# Substitutions in a minibinder against urease subunit gamma

The target was urease subunit gamma.

Target sequence: MELTPREKDKLLLFTAALVAERRLARGLKLNYPESVALISAFIMEGARDGKSVASLMEEGRHVLTREQVMEGVPEMIPDIQVEATFPDGSKLVTVHNPII

Starting binder sequence: GPSYAEILEAFPPDDLVEIAEVLVRRLEAIGAENFSPRQKRVVKAAAYMLLEQVEGSPRAVREIRRIFAPIAEDFGIEDVLEEFARRQ

Modelled complex:
Amino acid sequence: MELTPREKDKLLLFTAALVAERRLARGLKLNYPESVALISAFIMEGARDGKSVASLMEEGRHVLTREQVMEGVPEMIPDIQVEATFPDGSKLVTVHNPII
Amino acid sequence: GPSYAEILEAFPPDDLVEIAEVLVRRLEAIGAENFSPRQKRVVKAAAYMLLEQVEGSPRAVREIRRIFAPIAEDFGIEDVLEEFARRQ
């Protein structure tokens, strides 16, 4: 009944998103896992901030541009699904085609 | 899409070393006294996962073990660090 596996995954994903942000600030393009981590972290933080599912689904498509990621990365991410904690409970957020 | 674990598995070893460094620096800034026992277990599990993912790279294992060493006693991670030293 240990919840540690999911909590550790979230901790590491948030940390990976911080690394991704540092790399963007240095002008580096993100690889696939960095891109997914950054967008997923945006969704999870927005949910805790009380943004609606609809807002997160739209805003999640504006976290990264094609120019900020390595070639081929947008096509590797047809969608991102995140189970996020909102003030009123957990909900699934799906962002389709997140890197326009 | 892929699970969180599958996404983390896609990172190369050098990225996982940097993730470990960023994590530990944040834990040090917060201070171990501000973590519950449950939160410390989550950190320990994260350390285990990072080491397991880089197990095929002795250099990355050494670097991540070095990064975690300063907080290992306070977070109860010493046994994990010893285990992965033995696996090398």
């Amino acid at each position: 009944m240990e919840l540690t596996p999911r909590e550790k995954d979230k901790l590491l994903l948030f940390t990976a998103a911080l690394v991704a942000e540092r790399r963007l600030a240095r002008g580096l393009k993100l690889n696939y896992p960095e891109s997914v981590a950054l967008i997923s972290a945006f969704i999870m933080e927005g949910a805790r901030d009380g943004k609606s599912v609809a807002s997160l689904m739209e805003e999640g498509r504006h976290v990264l541009t094609r120019e900020q990621v390595m070639e081929g990365v947008p096509e590797m991410i047809p969608d991102i699904q995140v189970e996020a904690t909102f003030p009123d409970g957990s909900k699934l957020v799906t962002v389709h085609n997140p890197i326009i | 899409g892929p699970s969180y674990a599958e996404i983390l598995e896609a990172f190369p070893p050098d990225d996982l070393v940097e993730i470990a460094e960023v994590l530990v620096r944040r834990l040090e800034a917060i201070g171990a006294e501000n973590f519950s026992p449950r939160q410390k277990r989550v950190v320990k599990a994260a350390a285990y996962m990072l080491l397991e993912q880089v197990e095929g790279s002795p250099r990355a294992v050494r670097e991540i073990r070095r990064i975690f060493a300063p907080i290992a006693e306070d977070f109860g991670i010493e046994d994990v660090l010893e285990e992965f030293a033995r696996r090398q």

All structures and binding outcomes described here were estimated by computation, and none was measured.

## Trial 1: Ile7Leu/Leu50Ile

With Ile7Leu/Leu50Ile, the binder was predicted to bind far more loosely than the starting design. Binder Ile7, in helix 1, had rested against target Pro33 and Val36, and Leu50, in helix 3, against target Leu12. The variant had no reliable docked arrangement. Leucine and isoleucine differ only in their branching, so shape may have mattered at one or both sites.

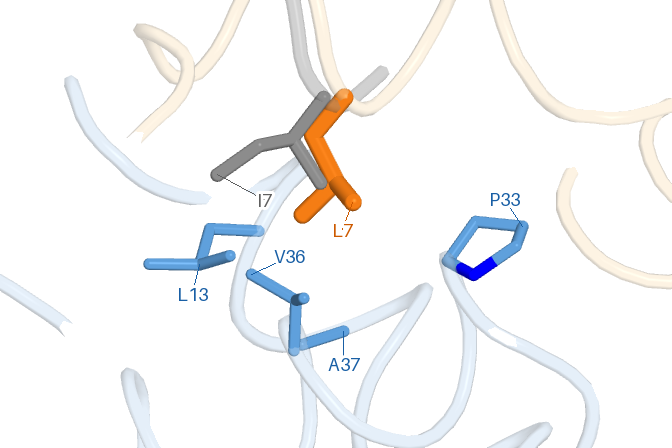
Ile7Leu near target Leu13, Pro33, Val36 and Ala37, with the old side chain gray, the new one orange and the target's residues blue. In every panel, a dashed line is a polar contact in that particular model; the discussion ignores those that don't recur across predictions.

## Trial 2: Phe11Tyr

Phe11Tyr probably weakened binding greatly, according to the prediction. Phe11, in the loop after the binder's first helix, had lain against target Ala16, Pro33 and Glu34, whereas tyrosine kept only Pro33. Binder Tyr4 also lost touch with target Lys10, and binder Arg26 with target Leu18. The added hydroxyl may have been hard to accommodate in a close-fitting, largely nonpolar site.

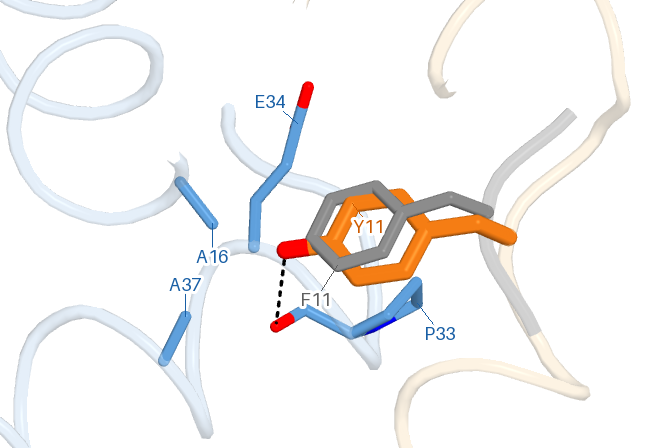
Phe11Tyr beside target Ala16, Pro33, Glu34 and Ala37.

## Trial 3: Arg38Val

Once the binder acquired Arg38Val, the modelled complex was much less stable. Arg38, in binder helix 3, had formed a salt bridge with target Glu7. Valine touched target Met1 instead, and binder Arg41 gained a hydrogen bond to the Met1 backbone. These contacts at the chain end apparently did not replace the charge pair.

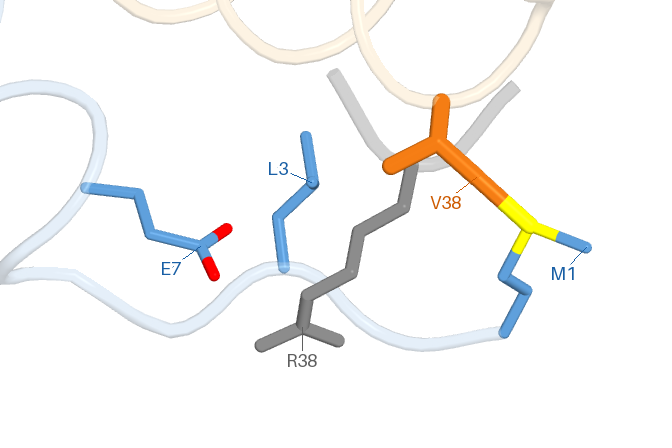
Arg38Val with target Met1, Leu3 and Glu7.

## Trial 4: Asp15Tyr

The effect of Asp15Tyr was a large drop in predicted binding. Asp15, in binder helix 2, had made a hydrogen bond to target Asn31, although it lay near the like charge of target Glu34. Tyrosine removed that charge, yet the variant could not be placed with confidence. A small polar group seemed to suit the site better than a bulky ring.

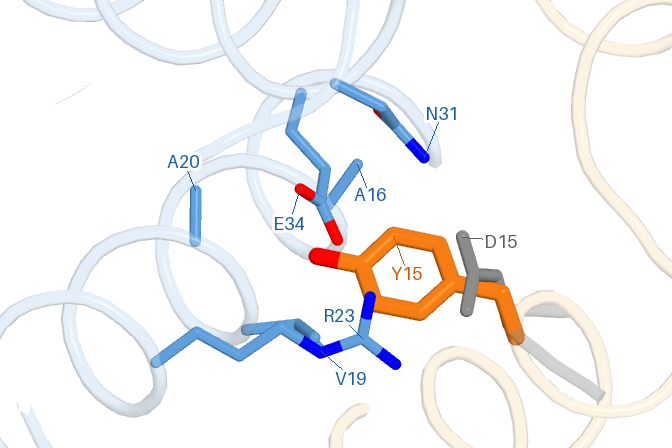
Asp15Tyr, with the variant laid onto the earlier design's pose, among target Ala16, Val19, Ala20, Arg23, Asn31 and Glu34.

## Trial 5: Arg25Glu/Ile77Leu

For Arg25Glu/Ile77Leu, the prediction was tighter binding than the starting design. Arg25, in binder helix 2, had made no lasting contact with the target. Glutamate formed a salt bridge with target Arg22, while binder Glu18 gave up its own bridge to that residue. Position 77, in helix 5, had no persistent target contact before or after.

Turning a positive charge into a negative one near a target arginine was the plausible source of the gain, though neither substitution was tested alone. Both were carried forward in the best design so far.

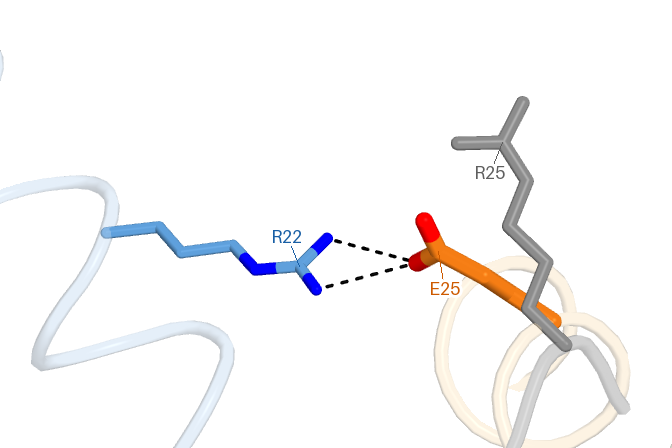
Arg25Glu and target Arg22.

## Trial 6: Tyr4Asp

Tyr4Asp probably left modelled binding about as tight as in the best design so far. Tyr4, in binder helix 1, had covered target Asp9, Leu13 and Met44. Aspartate lay against target Asp9 and Lys10 and formed a salt bridge with the lysine. The charge pair seemed to offset the lost nonpolar contact, and tyrosine was retained.

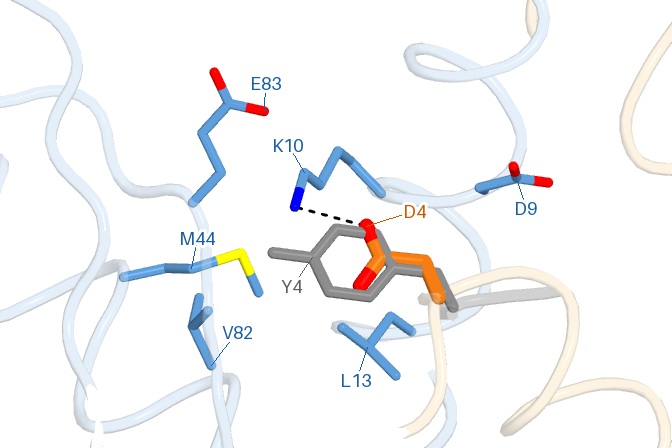
Tyr4Asp with target Asp9, Lys10, Leu13, Met44, Val82 and Glu83.

## Trial 7: Phe11Trp/Glu25Trp

With Phe11Trp/Glu25Trp in place, the complex was expected to be far less stable, and no dependable binding geometry emerged. One tryptophan replaced the binder's phenylalanine against target Ala16, Pro33 and Glu34, and the other removed the acid that paired with target Arg22. Crowding, the missing charge or both could have been responsible.

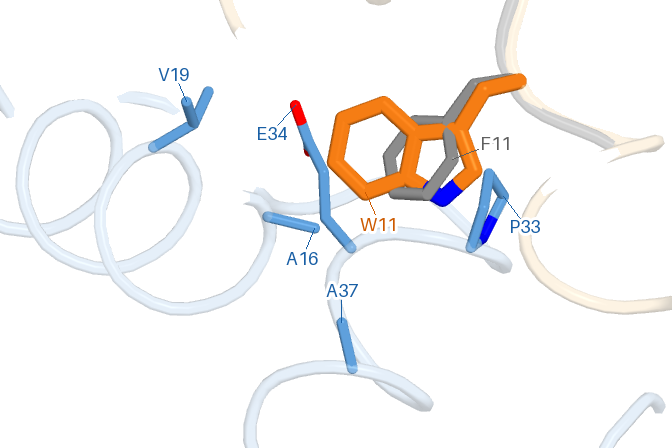
Phe11Trp near target Ala16, Val19, Pro33, Glu34 and Ala37.

## Trial 8: Asp15Leu/Ile19Phe

What Asp15Leu/Ile19Phe did was reduce predicted binding sharply. In the best design so far, binder Asp15 paired with target Arg23 as well as hydrogen bonding to Asn31, and leucine could do neither. Binder Ile19, a turn along helix 2, had sat against target Thr15 and Ala16, where a phenyl ring may have lacked room. The variant's position on the target was uncertain, and the two effects could not be separated.

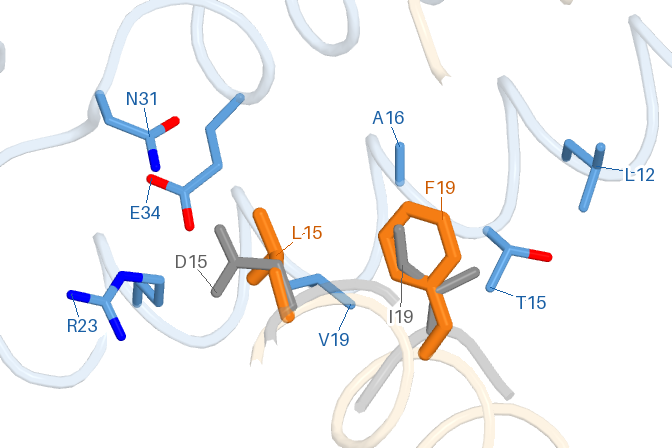
Asp15Leu and Ile19Phe with target Leu12, Thr15, Ala16, Val19, Arg23, Asn31 and Glu34.

## Trial 9: Leu8Phe/Asp15Phe

The Leu8Phe/Asp15Phe binder was computed to be much looser than the best design so far. In binder helix 1, Phe8 extended leucine's contact with target Leu12 to Asp9 and Leu13. Phe15 exchanged the polar bonds to target Arg23 and Asn31 for packing against Ala16, Val19, Pro33 and Glu34.

Binder Pro2 reached target Gln81, but binder Ile7 and Ala10 lost target Pro33, and binder Phe11 lost target Glu34. The new rings may have displaced their neighbors, so added packing at the substituted sites did not mean a better overall fit.

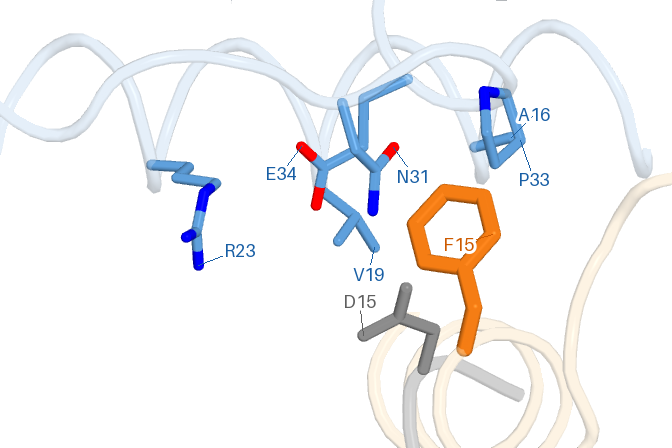
Asp15Phe among target Ala16, Val19, Arg23, Asn31, Pro33 and Glu34.

## Trial 10: Glu25Asp/Arg38Leu

Glu25Asp/Arg38Leu probably left the binder holding the target far less tightly in the model. Binder Asp25 kept the negative charge but, being shorter than glutamate, no longer bridged to target Arg22. Binder Leu38 traded the salt bridge with target Glu7 for contact with Met1 and Leu3. Either loss could have contributed, and the second echoed Arg38Val.

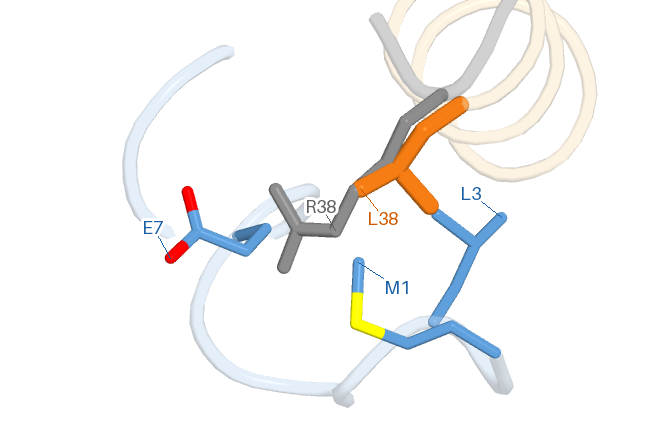
Arg38Leu beside target Met1, Leu3 and Glu7.

## Trial 11: Tyr4Lys

Given Tyr4Lys, the predicted complex became much less stable. The binder's lysine still touched target Asp9, Leu13 and Met44, but brought its charge close to target Arg6. Binder Val42 also shifted from target Lys8 to Leu11. Since aspartate had been tolerated here, electrostatic repulsion was a likelier explanation than loss of the ring.

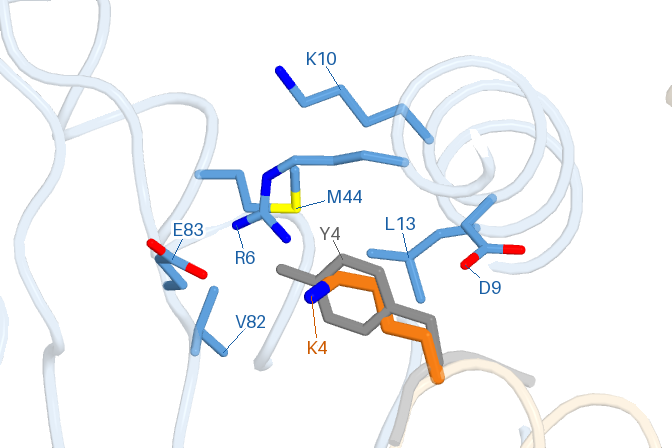
Tyr4Lys with target Arg6, Asp9, Lys10, Leu13, Met44, Val82 and Glu83.

## Trial 12: Ala5Ser/Ala46Ile

The result of Ala5Ser/Ala46Ile was a steep fall in predicted binding, with no trustworthy placement on the target. Ala5, in binder helix 1, had only grazed target Asp9, whereas Ala46, in helix 3, had packed against target Leu12. An alanine at an interface often marks a tight space, so isoleucine was the stronger suspect, although the serine could not be excluded.

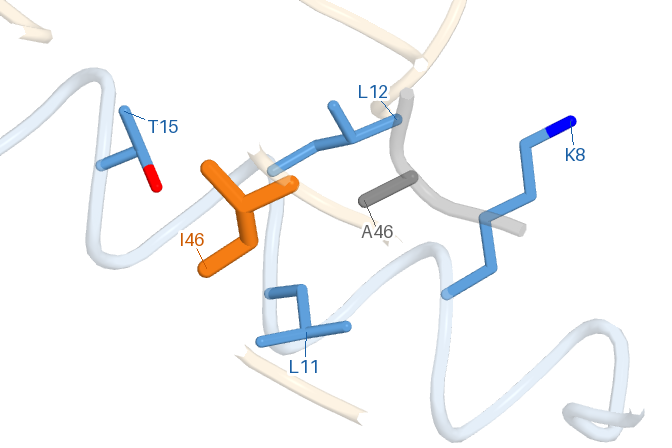
Ala46Ile near target Lys8, Leu11, Leu12 and Thr15.

## Trial 13: Met49Phe

With Met49Phe, the binder was predicted to be tighter than the best design so far. Both side chains, in binder helix 3, lay against target Lys8 and Leu12, so a change of partners did not explain the gain. The broad, rigid ring may have covered the leucine and the hydrocarbon part of the lysine better than flexible methionine did. Phe49 was carried forward.

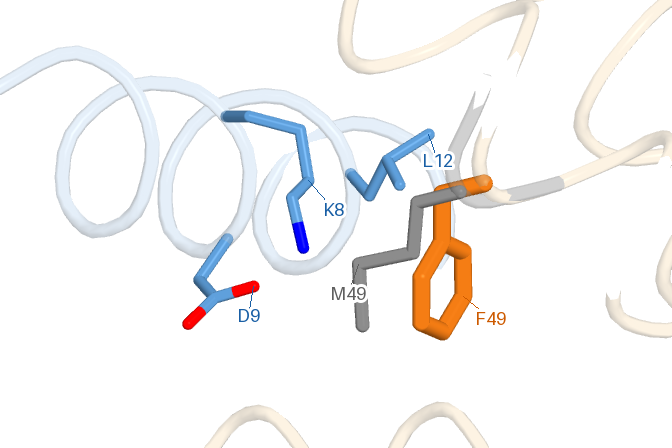
Met49Phe with target Lys8, Asp9 and Leu12.

## Trial 14: Tyr4Asp

Tyr4Asp, now alongside Phe49, probably left predicted affinity about where it was. The binder's tyrosine had touched target Asp9, Lys10, Leu13 and Met44. Aspartate kept Asp9 and Lys10 and again formed a salt bridge with the lysine. The same exchange of packing for charge pairing appeared to break even, and Tyr4 stayed.

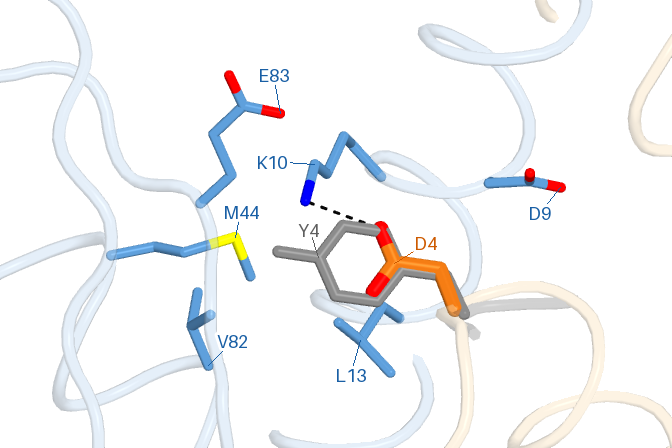
Tyr4Asp near target Asp9, Lys10, Leu13, Met44, Val82 and Glu83.

## Trial 15: Ala10Met/Glu63Lys

When the binder took on Ala10Met/Glu63Lys, the modelled complex remained about as stable as before. In binder helix 1, Met10 kept alanine's contact with target Pro33 and added Tyr32, while binder Asp15 lost its hydrogen bond to target Asn31. Position 63, in helix 4, made no regular target contact with either charge. Gain and loss may have cancelled, and neither substitution was kept.

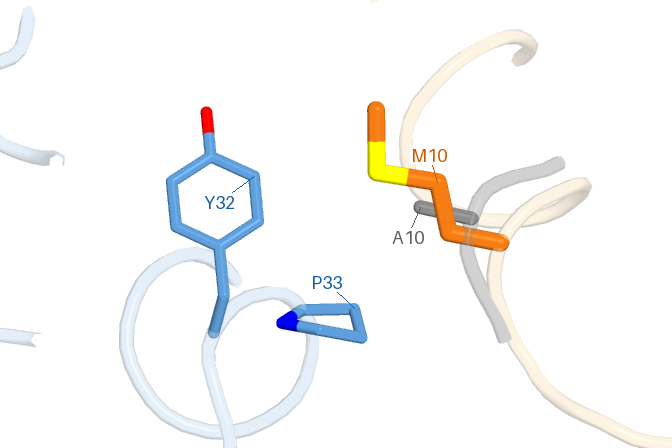
Ala10Met beside target Tyr32 and Pro33.

## Trial 16: Pro2Glu

Pro2Glu essentially left computed binding as it was. Pro2, in the binder's N-terminal loop, had only brushed target Tyr32, and glutamate made a hydrogen bond to it. Elsewhere, binder Glu18 lost a salt bridge it had been making with target Arg23. A hydrogen bond near a chain end competes with water and may have added little. Proline was retained.

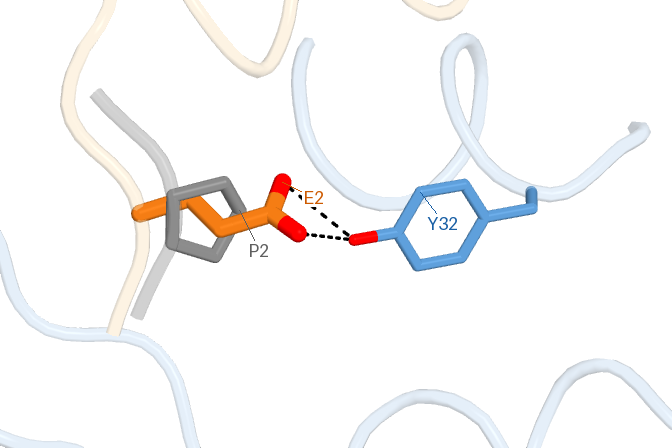
Pro2Glu and target Tyr32.

## Trial 17: Arg26Gln

The Arg26Gln binder was predicted to be on par with the best design so far. Both side chains, in binder helix 2, rested on target Leu18, which suggested that the contact depended on their hydrocarbon stems and did not need a charge. The substitution was not adopted.

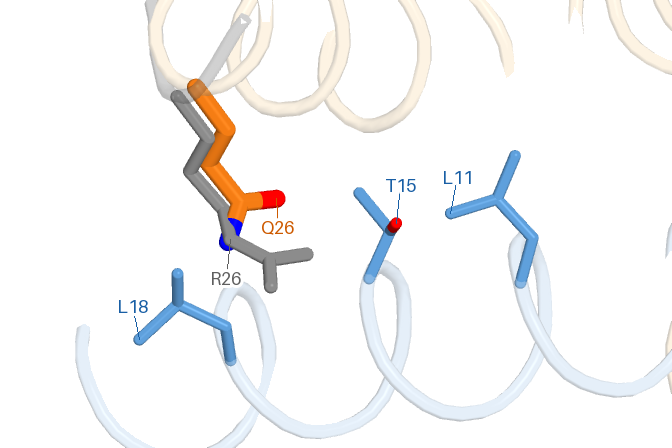
Arg26Gln with target Leu11, Thr15 and Leu18.

## Trial 18: Phe11Ile/Ala46Tyr

Phe11Ile/Ala46Tyr probably loosened predicted binding greatly, and the variant found no convincing position on the target. The binder lost its flat ring against target Ala16, Pro33 and Glu34, and gained a large one where alanine had met target Leu12. The first site may have been underfilled and the second overfilled, but their shares were unresolved.

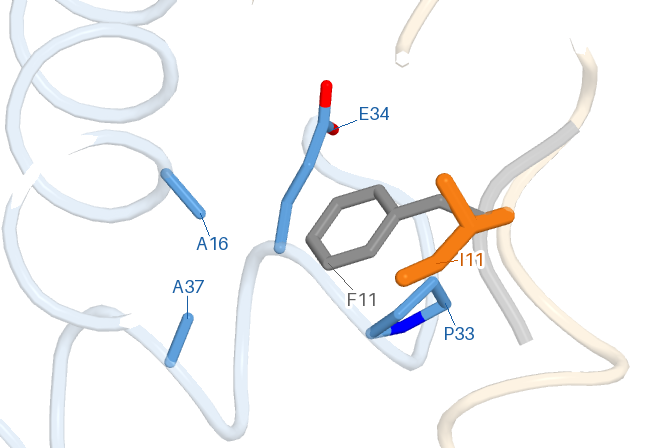
Phe11Ile, with the variant laid onto the earlier design's pose, near target Ala16, Pro33, Glu34 and Ala37.

## Trial 19: Ala10Tyr/Leu23Asn

With Ala10Tyr/Leu23Asn, the complex was expected to be far less stable, and its geometry was uncertain. Binder Ala10 had touched target Pro33, and Leu23, in binder helix 2, had packed against target Leu11. Asparagine put a polar amide in place of that nonpolar contact. Position 10 had accepted methionine, but a rigid ring might also have contributed to the loss.

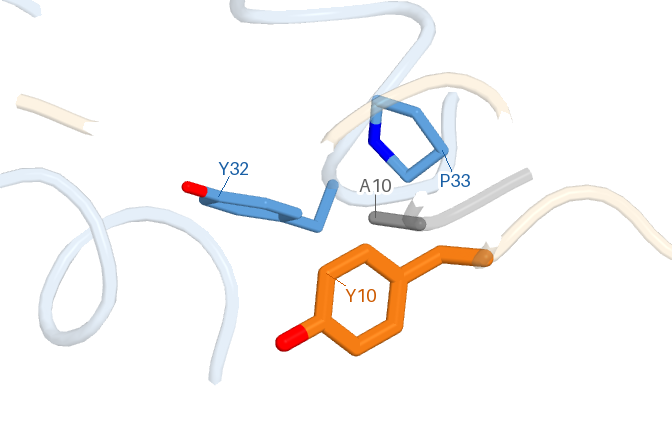
Ala10Tyr beside target Tyr32 and Pro33.

## The final design and the target's preferences

The best design overall carried Arg25Glu/Met49Phe/Ile77Leu. It was predicted to bind far better than the starting design, with a confidently modelled interface.

Final binder sequence: GPSYAEILEAFPPDDLVEIAEVLVERLEAIGAENFSPRQKRVVKAAAYFLLEQVEGSPRAVREIRRIFAPIAEDFGLEDVLEEFARRQ

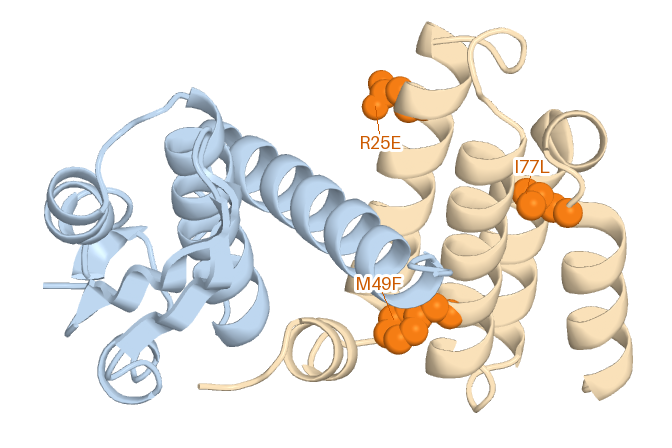
The whole final complex, with the target pale blue, the binder pale orange and the side chains that differ from the start as orange spheres.

The predictions favored a closely fitted nonpolar core. Binder Leu8, Ala46, Phe49 and Leu50 gathered around target Leu12, with phenylalanine preferred to methionine at 49. Binder Ile19, Val22 and Leu23 covered the target helix from Leu11 to Val19, while binder Ile7, Ala10 and Phe11 met target Pro33. Position 11 did best with an unsubstituted phenyl ring.

Around this core, the predictions favored complementary charges of sufficient reach: binder Glu25 for target Arg22, Glu18 for target Arg23, Arg38 for target Glu7 and, untested by substitution, Arg41 for target Glu2. Binder position 15 did best with aspartate, next to target Asn31. There was more latitude at binder positions 2, 10 and 26, and position 4 accepted tyrosine or aspartate.

The models argued against a positive charge at binder position 4, nonpolar replacements for Asp15 or Arg38, and a hydroxyl on Phe11. On the less certain evidence of paired substitutions, they also disfavored added bulk at 8, 19 and 46, a polar residue at 23, a shorter acid at 25 and altered branching at 7 or 50.